Scientist: The target is an anti-anti-sigma factor from Thiothrix eikelboomii. The site is a mostly helical surface bordered by a strand and loops, and the binder is an antibody Fv.

Target: MSITENSIRISRQADHTVITLQGVLDQELSSNLVPLVSKVAPPIIFDLRQVSYVTAAGSRVILGYYQSFGVKPILRYANQNIIELLDLTGTLNYVSLAEDEPITTAN

Starting binder: VH: EVQLQESGAELMKPGASVKISCKATGYTNTSYFMEWIKQRPGHSLEWIGEILLSNSETYYNEKVKGKVTFTADASSNTAYMQLSSLTSEDSAVYYCARYDFEFDYWGQGTTLTVSS VL: DIELTQSPATLSVTPGDSVSLSCRASQSVKKILHWYQQKSHESPRLLIKYASTLASGIPSRFSGSGSGTDFTLSINSVETEDFGVYFCQQFYSNRTTFGGGTKLDIK

Predicted starting complex, target first:
Amino acid sequence: MSITENSIRISRQADHTVITLQGVLDQELSSNLVPLVSKVAPPIIFDLRQVSYVTAAGSRVILGYYQSFGVKPILRYANQNIIELLDLTGTLNYVSLAEDEPITTAN
Amino acid sequence: EVQLQESGAELMKPGASVKISCKATGYTNTSYFMEWIKQRPGHSLEWIGEILLSNSETYYNEKVKGKVTFTADASSNTAYMQLSSLTSEDSAVYYCARYDFEFDYWGQGTTLTVSS
Amino acid sequence: DIELTQSPATLSVTPGDSVSLSCRASQSVKKILHWYQQKSHESPRLLIKYASTLASGIPSRFSGSGSGTDFTLSINSVETEDFGVYFCQQFYSNRTTFGGGTKLDIK
Repeated sequence: MSITENSIRISRQADHTVITLQGVLDQELSSNLVPLVSKVAPPIIFDLRQVSYVTAAGSRVILGYYQSFGVKPILRYANQNIIELLDLTGTLNYVSLAEDEPITTAN
Repeated sequence: EVQLQESGAELMKPGASVKISCKATGYTNTSYFMEWIKQRPGHSLEWIGEILLSNSETYYNEKVKGKVTFTADASSNTAYMQLSSLTSEDSAVYYCARYDFEFDYWGQGTTLTVSS
Repeated sequence: DIELTQSPATLSVTPGDSVSLSCRASQSVKKILHWYQQKSHESPRLLIKYASTLASGIPSRFSGSGSGTDFTLSINSVETEDFGVYFCQQFYSNRTTFGGGTKLDIK
């Protein structure tokens, strides 16, 4: 696991999209993430297995998806520090936490 | 400010190929999709497909399979669309576009005329 | 593909009139619908995003409403610069589609 190299990978499936993030979801990675996800249809999954930390900027991108699409993004493998930051920033109420749950069609 | 600048108008003969470019300026990030949209005279807008600038991953409208090829040069933040085996049905304005949550960015359009 | 049907095809009005333009989707797109204005030989201009949010720099005489399958663009007190063609666009699916357009003409 490389915690010093940020990256974004996208995987489009028939009924959902997975955004795999690596490193730190800081202001720089967040600014790269915004134009990528702004037209990605729900459901969207953020895979955070290789993410060590999320800053307030990263939290705002995740919240921004919900605010734009009206559908909660799904977070997979968020570590406890990430969950606590999302809670502190008020973003946790606007995501769905899932690691192994099947993807379902949502309203 | 982000701007998308497309290559100039093209007058082509049937059967030829053409390559249209779209360069993004005012923005150095390449982790975004460049969208391609066709508009025939008197018709609505038609989505052709998209390319992820950073790795050249492409997604095409099935209706254009075999007609259109997208490429990209991430180092120059430029996307390309090649149309092959041109017919009069390819005569249109071709737009590139990029979106974010706040704004749409559209190129000025490239007019392609295919005539014998 | 999700089909968008706009009506009427053409609407002839006098400056100062108020108008409403319809866009209907073949299946629900929730609120993931944009409205554009296009003048002859120009790129489309975003007016309304996510069904009802006024885009930056757009006059308040423009408004949007609706969700699901039935959407309306309203122009209060049409001005001479408002004449042109209006399109709706959905991107609720990864295959975006556009309506056929409504031409707003001077009477």

Colleague: Every structure and binding effect here is computed, not measured. Numbering is sequential along each chain, and residues without a heavy-chain or light-chain label belong to the target. Each step edits the best design so far, the parent sequence.

Scientist: Heavy-chain Tyr32 rests on Pro35, which heavy-chain Arg98 grazes. Any binding penalty from heavy-chain Y32R+R98H?

Colleague: Yes, a large predicted penalty. No reliable pose emerges. Losing the ring against proline may matter, but the edits cannot be separated.

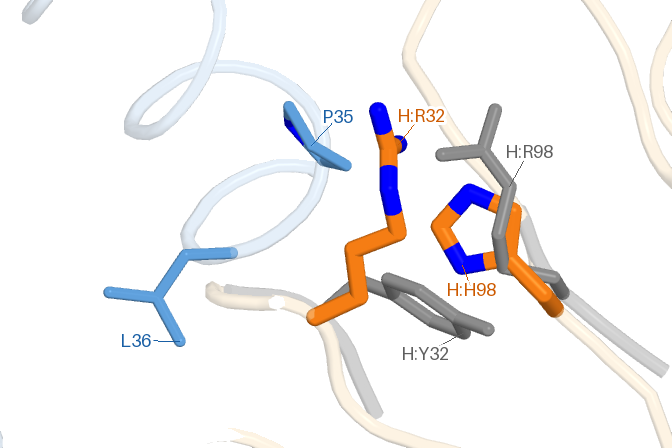
Heavy-chain Y32R+R98H near Pro35 and Leu36, with old side chains gray, new ones orange and target residues blue. Only one of the repeated predictions is pictured each time, with dashes for its possible hydrogen bonds; the text goes by what most predictions agree on, which may be fewer bonds.

Scientist: Heavy-chain Asn29 contacts Asn32, and heavy-chain Glu57 brushes Ile10. Is heavy-chain N29P+E57Q good or bad for binding?

Colleague: Bad, as modelled. Both contacts survive and others appear nearby, so contacts don't explain the decline.

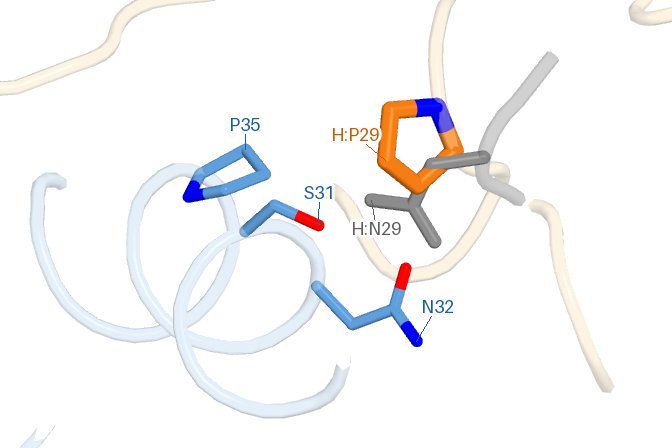
Heavy-chain N29P beside target Ser31, Asn32 and Pro35.

Scientist: Heavy-chain Phe101, in CDR-H3, sits among Val34, Val37, Ser38, Gly64, Tyr65 and Ser68. Light-chain Phe91 meets Lys39 and Phe69. Does heavy-chain F101T + light-chain F91Y improve affinity?

Colleague: No, predicted affinity is much poorer, with no dependable pose. Threonine probably cannot fill that space between helices, though the added tyrosine hydroxyl may also cost something.

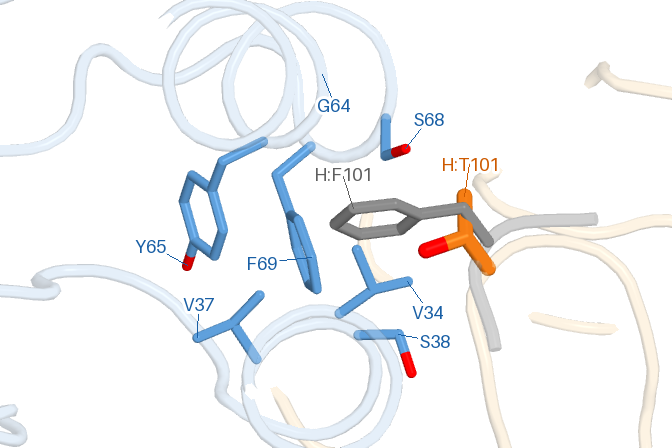
Heavy-chain F101T among Val34, Val37, Tyr65 and Ser68.

Scientist: Heavy-chain Tyr27 skims target Ser31 and Pro35. Light-chain Asn94 touches Arg12 and hydrogen-bonds to Ala41's backbone. After heavy-chain Y27Q + light-chain N94S, does binding go down?

Colleague: No, it is predicted to stay level, so the parent sequence stands. Glutamine makes no lasting contact and the shorter serine loses the hydrogen bond, suggesting that bond is dispensable.

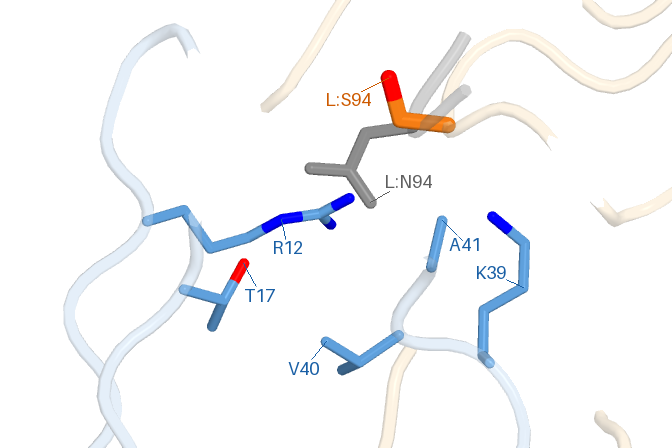
Light-chain N94S near Arg12, Lys39 and Ala41.

Scientist: Light-chain Lys30 lies against Val71, and heavy-chain Phe101 sits between the helices. Would you expect heavy-chain F101N + light-chain K30A to destabilise the complex?

Colleague: Yes, severely, and no convincing pose is predicted. Again a small polar residue replaces the ring, probably leaving hydrophobic surface uncovered, though neither edit is isolated.

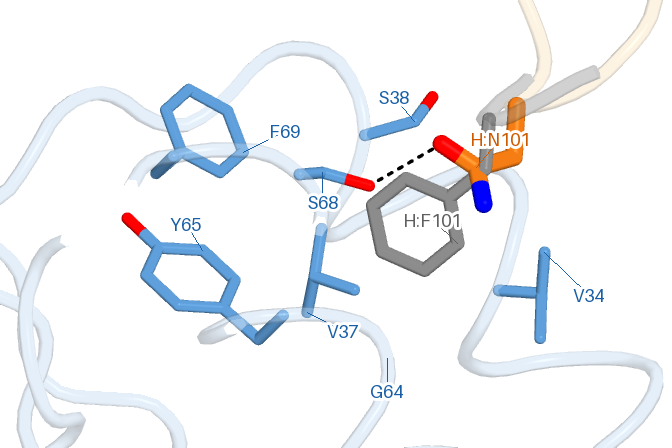
Heavy-chain F101N among Val34, Val37, Tyr65 and Ser68.

Scientist: Heavy-chain Ser31, in CDR-H1, only grazes Asn32, Pro35 and Leu36. Any binding penalty from heavy-chain S31W + light-chain K30N, which also replaces that lysine on Val71?

Colleague: None; it's a large predicted bonus, and both edits enter the parent sequence. Tryptophan covers Ile8 and Leu36, and its backbone hydrogen-bonds to Leu36's. The asparagine makes only glancing contacts, so burying that hydrophobic patch is the likelier, though unproven, explanation.

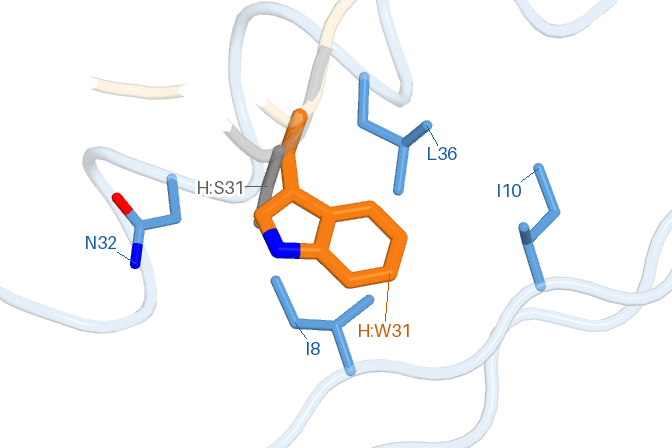
Heavy-chain S31W with Ile8, Ile10, Asn32 and Leu36.

Scientist: Heavy-chain Tyr27 now just brushes Pro35. Good or bad for binding: heavy-chain Y27F?

Colleague: Good, by prediction, and it is carried forward. Phenylalanine has no persistent target contact, so removing the hydroxyl presumably acts indirectly. Heavy-chain Asp100 gains Lys39, and light-chain Asn30 hydrogen-bonds to Ser68's backbone, while the backbone bond to Leu36 disappears.

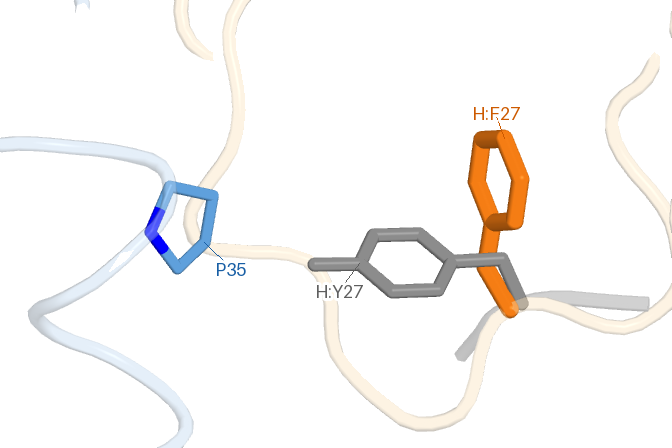
Heavy-chain Y27F near Pro35.

Scientist: Heavy-chain Leu52 leans on Leu36, while heavy-chain Glu102 skims target Ser31 and Pro35. Does heavy-chain L52M+E102M give better affinity than the parent sequence?

Colleague: No, computed affinity is far poorer, and the pose is uncertain. Flexible methionine may fit Leu36 less well, or the lost charge may matter.

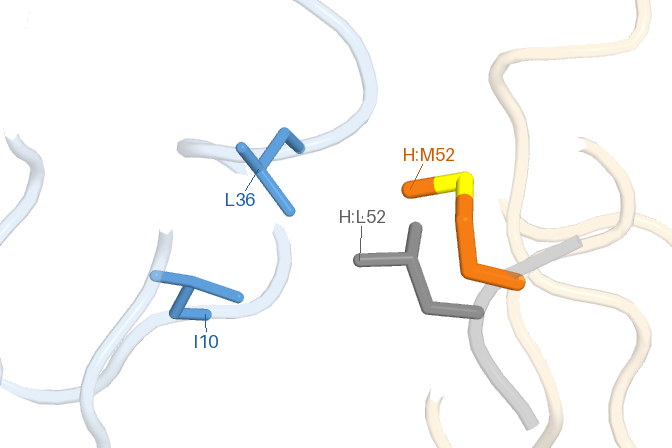
Heavy-chain L52M, overlaid on the parent's pose, near Ile10 and Leu36.

Scientist: Heavy-chain Tyr99 contacts Lys39, and light-chain Ile32 touches Ser68 and Phe69. Does binding fall after heavy-chain Y99W + light-chain I32V?

Colleague: No, modelled binding stays level, and neither edit is kept. Tryptophan still meets Lys39, and valine keeps Phe69 but loses Ser68. Either aromatic ring apparently suits the lysine's long hydrocarbon stem.

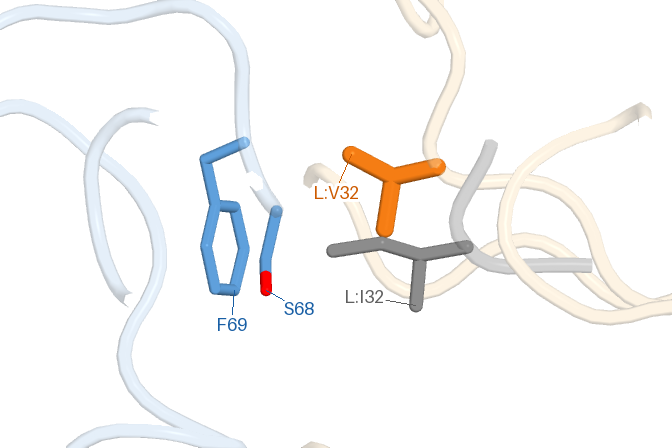
Light-chain I32V beside Ser68 and Phe69.

Scientist: Heavy-chain Arg98 grazes Pro35. Heavy-chain Phe101 now contacts Val34, Ser38, Ser68 and Phe69, its backbone hydrogen-bonding to Ser38. Would you expect heavy-chain R98M+F101S to destabilise the complex?

Colleague: Yes, it is predicted to be less stable. Methionine holds no regular contact, and serine scarcely reaches Val34 and Ser38. That again suggests a need for bulk between the helices, although both edits may contribute.

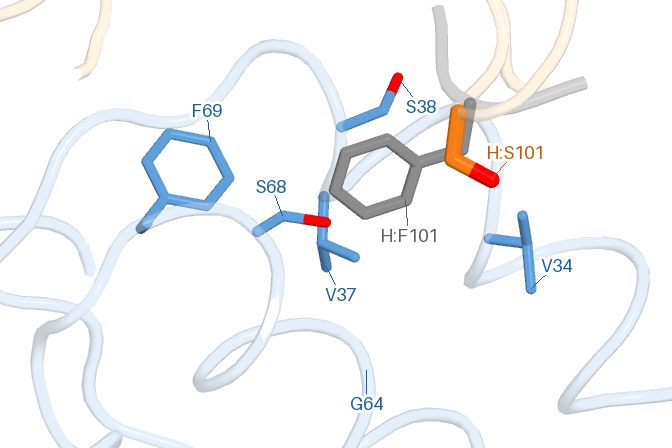
Heavy-chain F101S near Val34, Ser38, Ser68 and Phe69.

Scientist: Back to light-chain Ile32, against Ser68 and Phe69. Any binding penalty from light-chain I32V alone?

Colleague: None predicted, and no bonus either, so isoleucine stays. Valine retains only Phe69, suggesting the extra carbon's reach to Ser68 adds little.

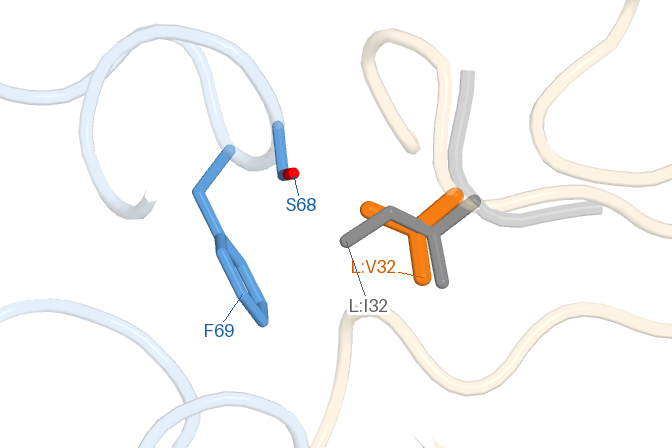
Light-chain I32V with Ser68 and Phe69.

Scientist: Heavy-chain Trp31 covers Ile8, Asn32 and Leu36, and heavy-chain Phe101 still spans the helices. Is heavy-chain W31Y+F101W good or bad for binding?

Colleague: Neither, as computed, and the parent sequence is unchanged. Tyrosine loses Leu36. The new tryptophan gives up Phe69 but adds Val37, Gly64, Tyr65 and a hydrogen bond to Ser68. A loss at one position may cancel a gain at the other.

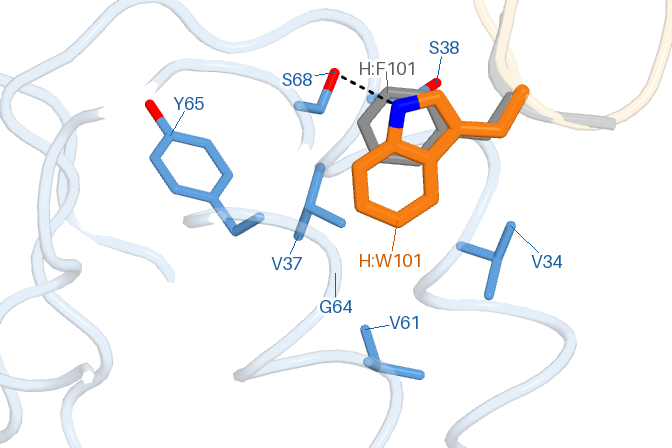
Heavy-chain F101W among Val37, Gly64, Tyr65 and Ser68.

Scientist: Heavy-chain Tyr99 rests on Lys39, and light-chain Asn94 engages Arg12 and Ala41's backbone. Does heavy-chain Y99F + light-chain N94D improve affinity?

Colleague: No, predicted affinity is much poorer. Yet phenylalanine keeps Lys39, and aspartate keeps the Ala41 bond while forming a salt bridge with Arg12. These contacts don't explain the drop; burying a charge or losing the hydroxyl might.

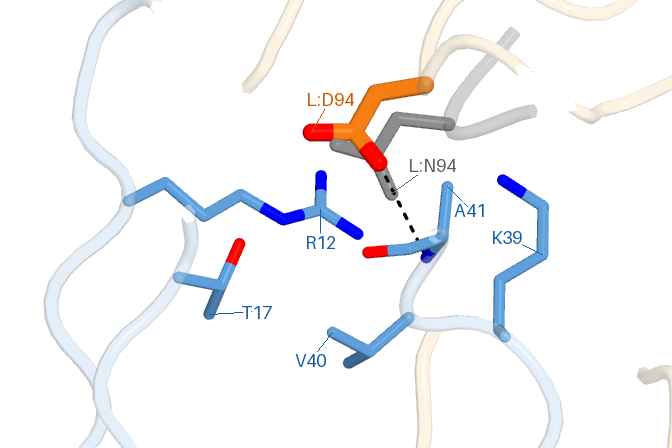
Light-chain N94D near Arg12, Lys39 and Ala41.

Scientist: Heavy-chain Phe33 lies against Leu36 and Lys39, and heavy-chain Glu35 forms a salt bridge with Lys39. After heavy-chain F33N+E35Q, does binding go down?

Colleague: Yes, sharply in the prediction, leaving no trustworthy pose. The edits remove both aromatic cover and a countercharge from Lys39, and either loss could be responsible.

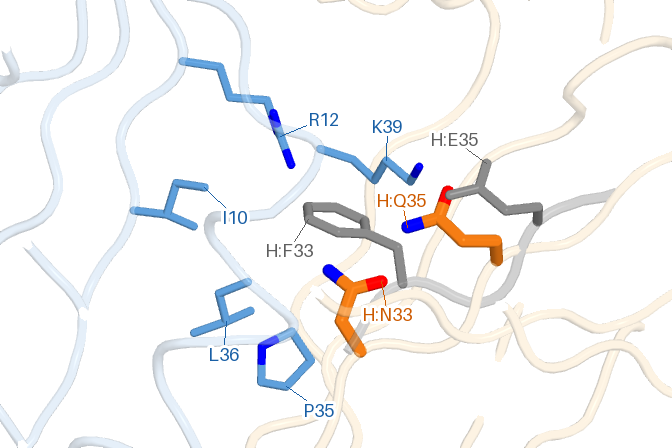
Heavy-chain F33N+E35Q near Arg12, Leu36 and Lys39.

Scientist: Heavy-chain Glu50 forms salt bridges with Arg12 and Lys39, while heavy-chain Arg98 brushes Pro35. Would you expect heavy-chain E50Y+R98F to destabilise the complex?

Colleague: Yes, strong destabilisation is expected. Tyrosine touches and hydrogen-bonds to Arg12, phenylalanine finds no stable partner, and heavy-chain Glu35 also loses its salt bridge. Lost charge pairing is a plausible cause, though replacing the arginine could contribute.

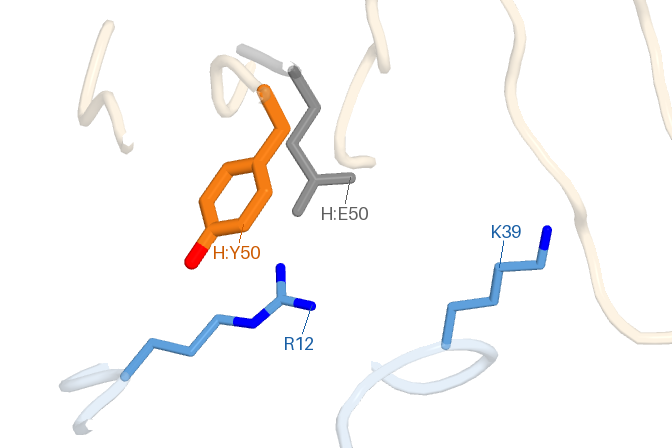
Heavy-chain E50Y beside Arg12 and Lys39.

Scientist: Heavy-chain Tyr59 leans on Arg12, and heavy-chain Phe101 on Val34, Ser38, Ser68 and Phe69. Any binding penalty from heavy-chain Y59L+F101W?

Colleague: None; it's a predicted bonus, and both edits are kept. Leucine hardly reaches Arg12, which heavy-chain Phe33 contacts again. Tryptophan once more adds Val37, Gly64, Tyr65 and the Ser68 hydrogen bond. Its larger ring and NH donor probably suit this partly polar space, but its effect is not isolated.

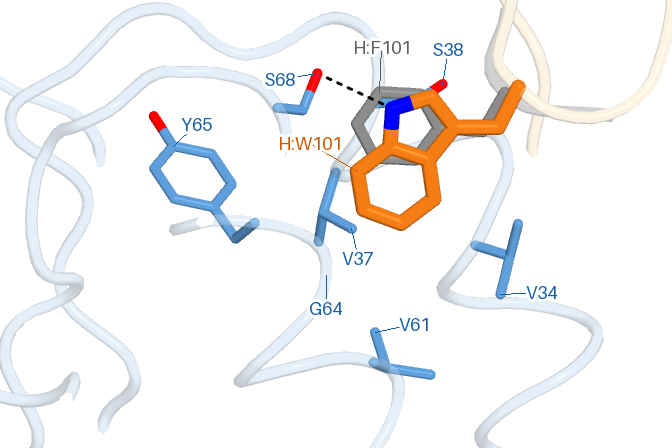
Heavy-chain F101W among Val34, Val37, Tyr65 and Ser68.

Scientist: Which design is best overall?

Colleague: The one carrying heavy-chain Y27F+S31W+Y59L+F101W and light-chain K30N. It is predicted to bind far better than the start, with a confidently modelled interface.

Its sequence: VH: EVQLQESGAELMKPGASVKISCKATGFTNTWYFMEWIKQRPGHSLEWIGEILLSNSETLYNEKVKGKVTFTADASSNTAYMQLSSLTSEDSAVYYCARYDWEFDYWGQGTTLTVSS VL: DIELTQSPATLSVTPGDSVSLSCRASQSVNKILHWYQQKSHESPRLLIKYASTLASGIPSRFSGSGSGTDFTLSINSVETEDFGVYFCQQFYSNRTTFGGGTKLDIK

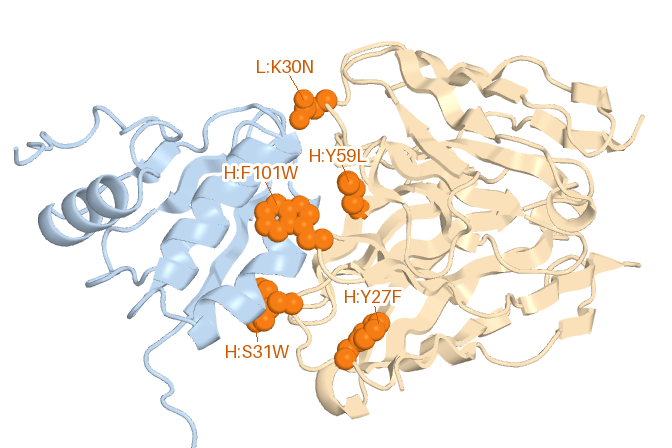
The whole final complex, target pale blue and binder pale orange, with changed side chains as orange spheres.

Scientist: So what does this target want from a binder?

Colleague: The predictions favor large aromatics at two places: heavy-chain Trp31 over Ile8 and Leu36, and heavy-chain Trp101 between the helices bearing Val37 and Tyr65. Around Lys39 and Arg12, they favor the acids heavy-chain Glu35 and Glu50, accompanied by the rings of heavy-chain Phe33 and Tyr99. Phe69 accepts isoleucine or valine at light-chain position 32, and phenylalanine beats tyrosine at heavy-chain position 27, just off the interface.

They argue against small polar residues at heavy-chain position 101, stripping the rings from heavy-chain positions 32 and 33, neutralising those acids, or replacing heavy-chain Arg98. These warnings all rest on paired edits. Nor does an extra salt bridge guarantee better predicted binding, as the step containing light-chain N94D shows.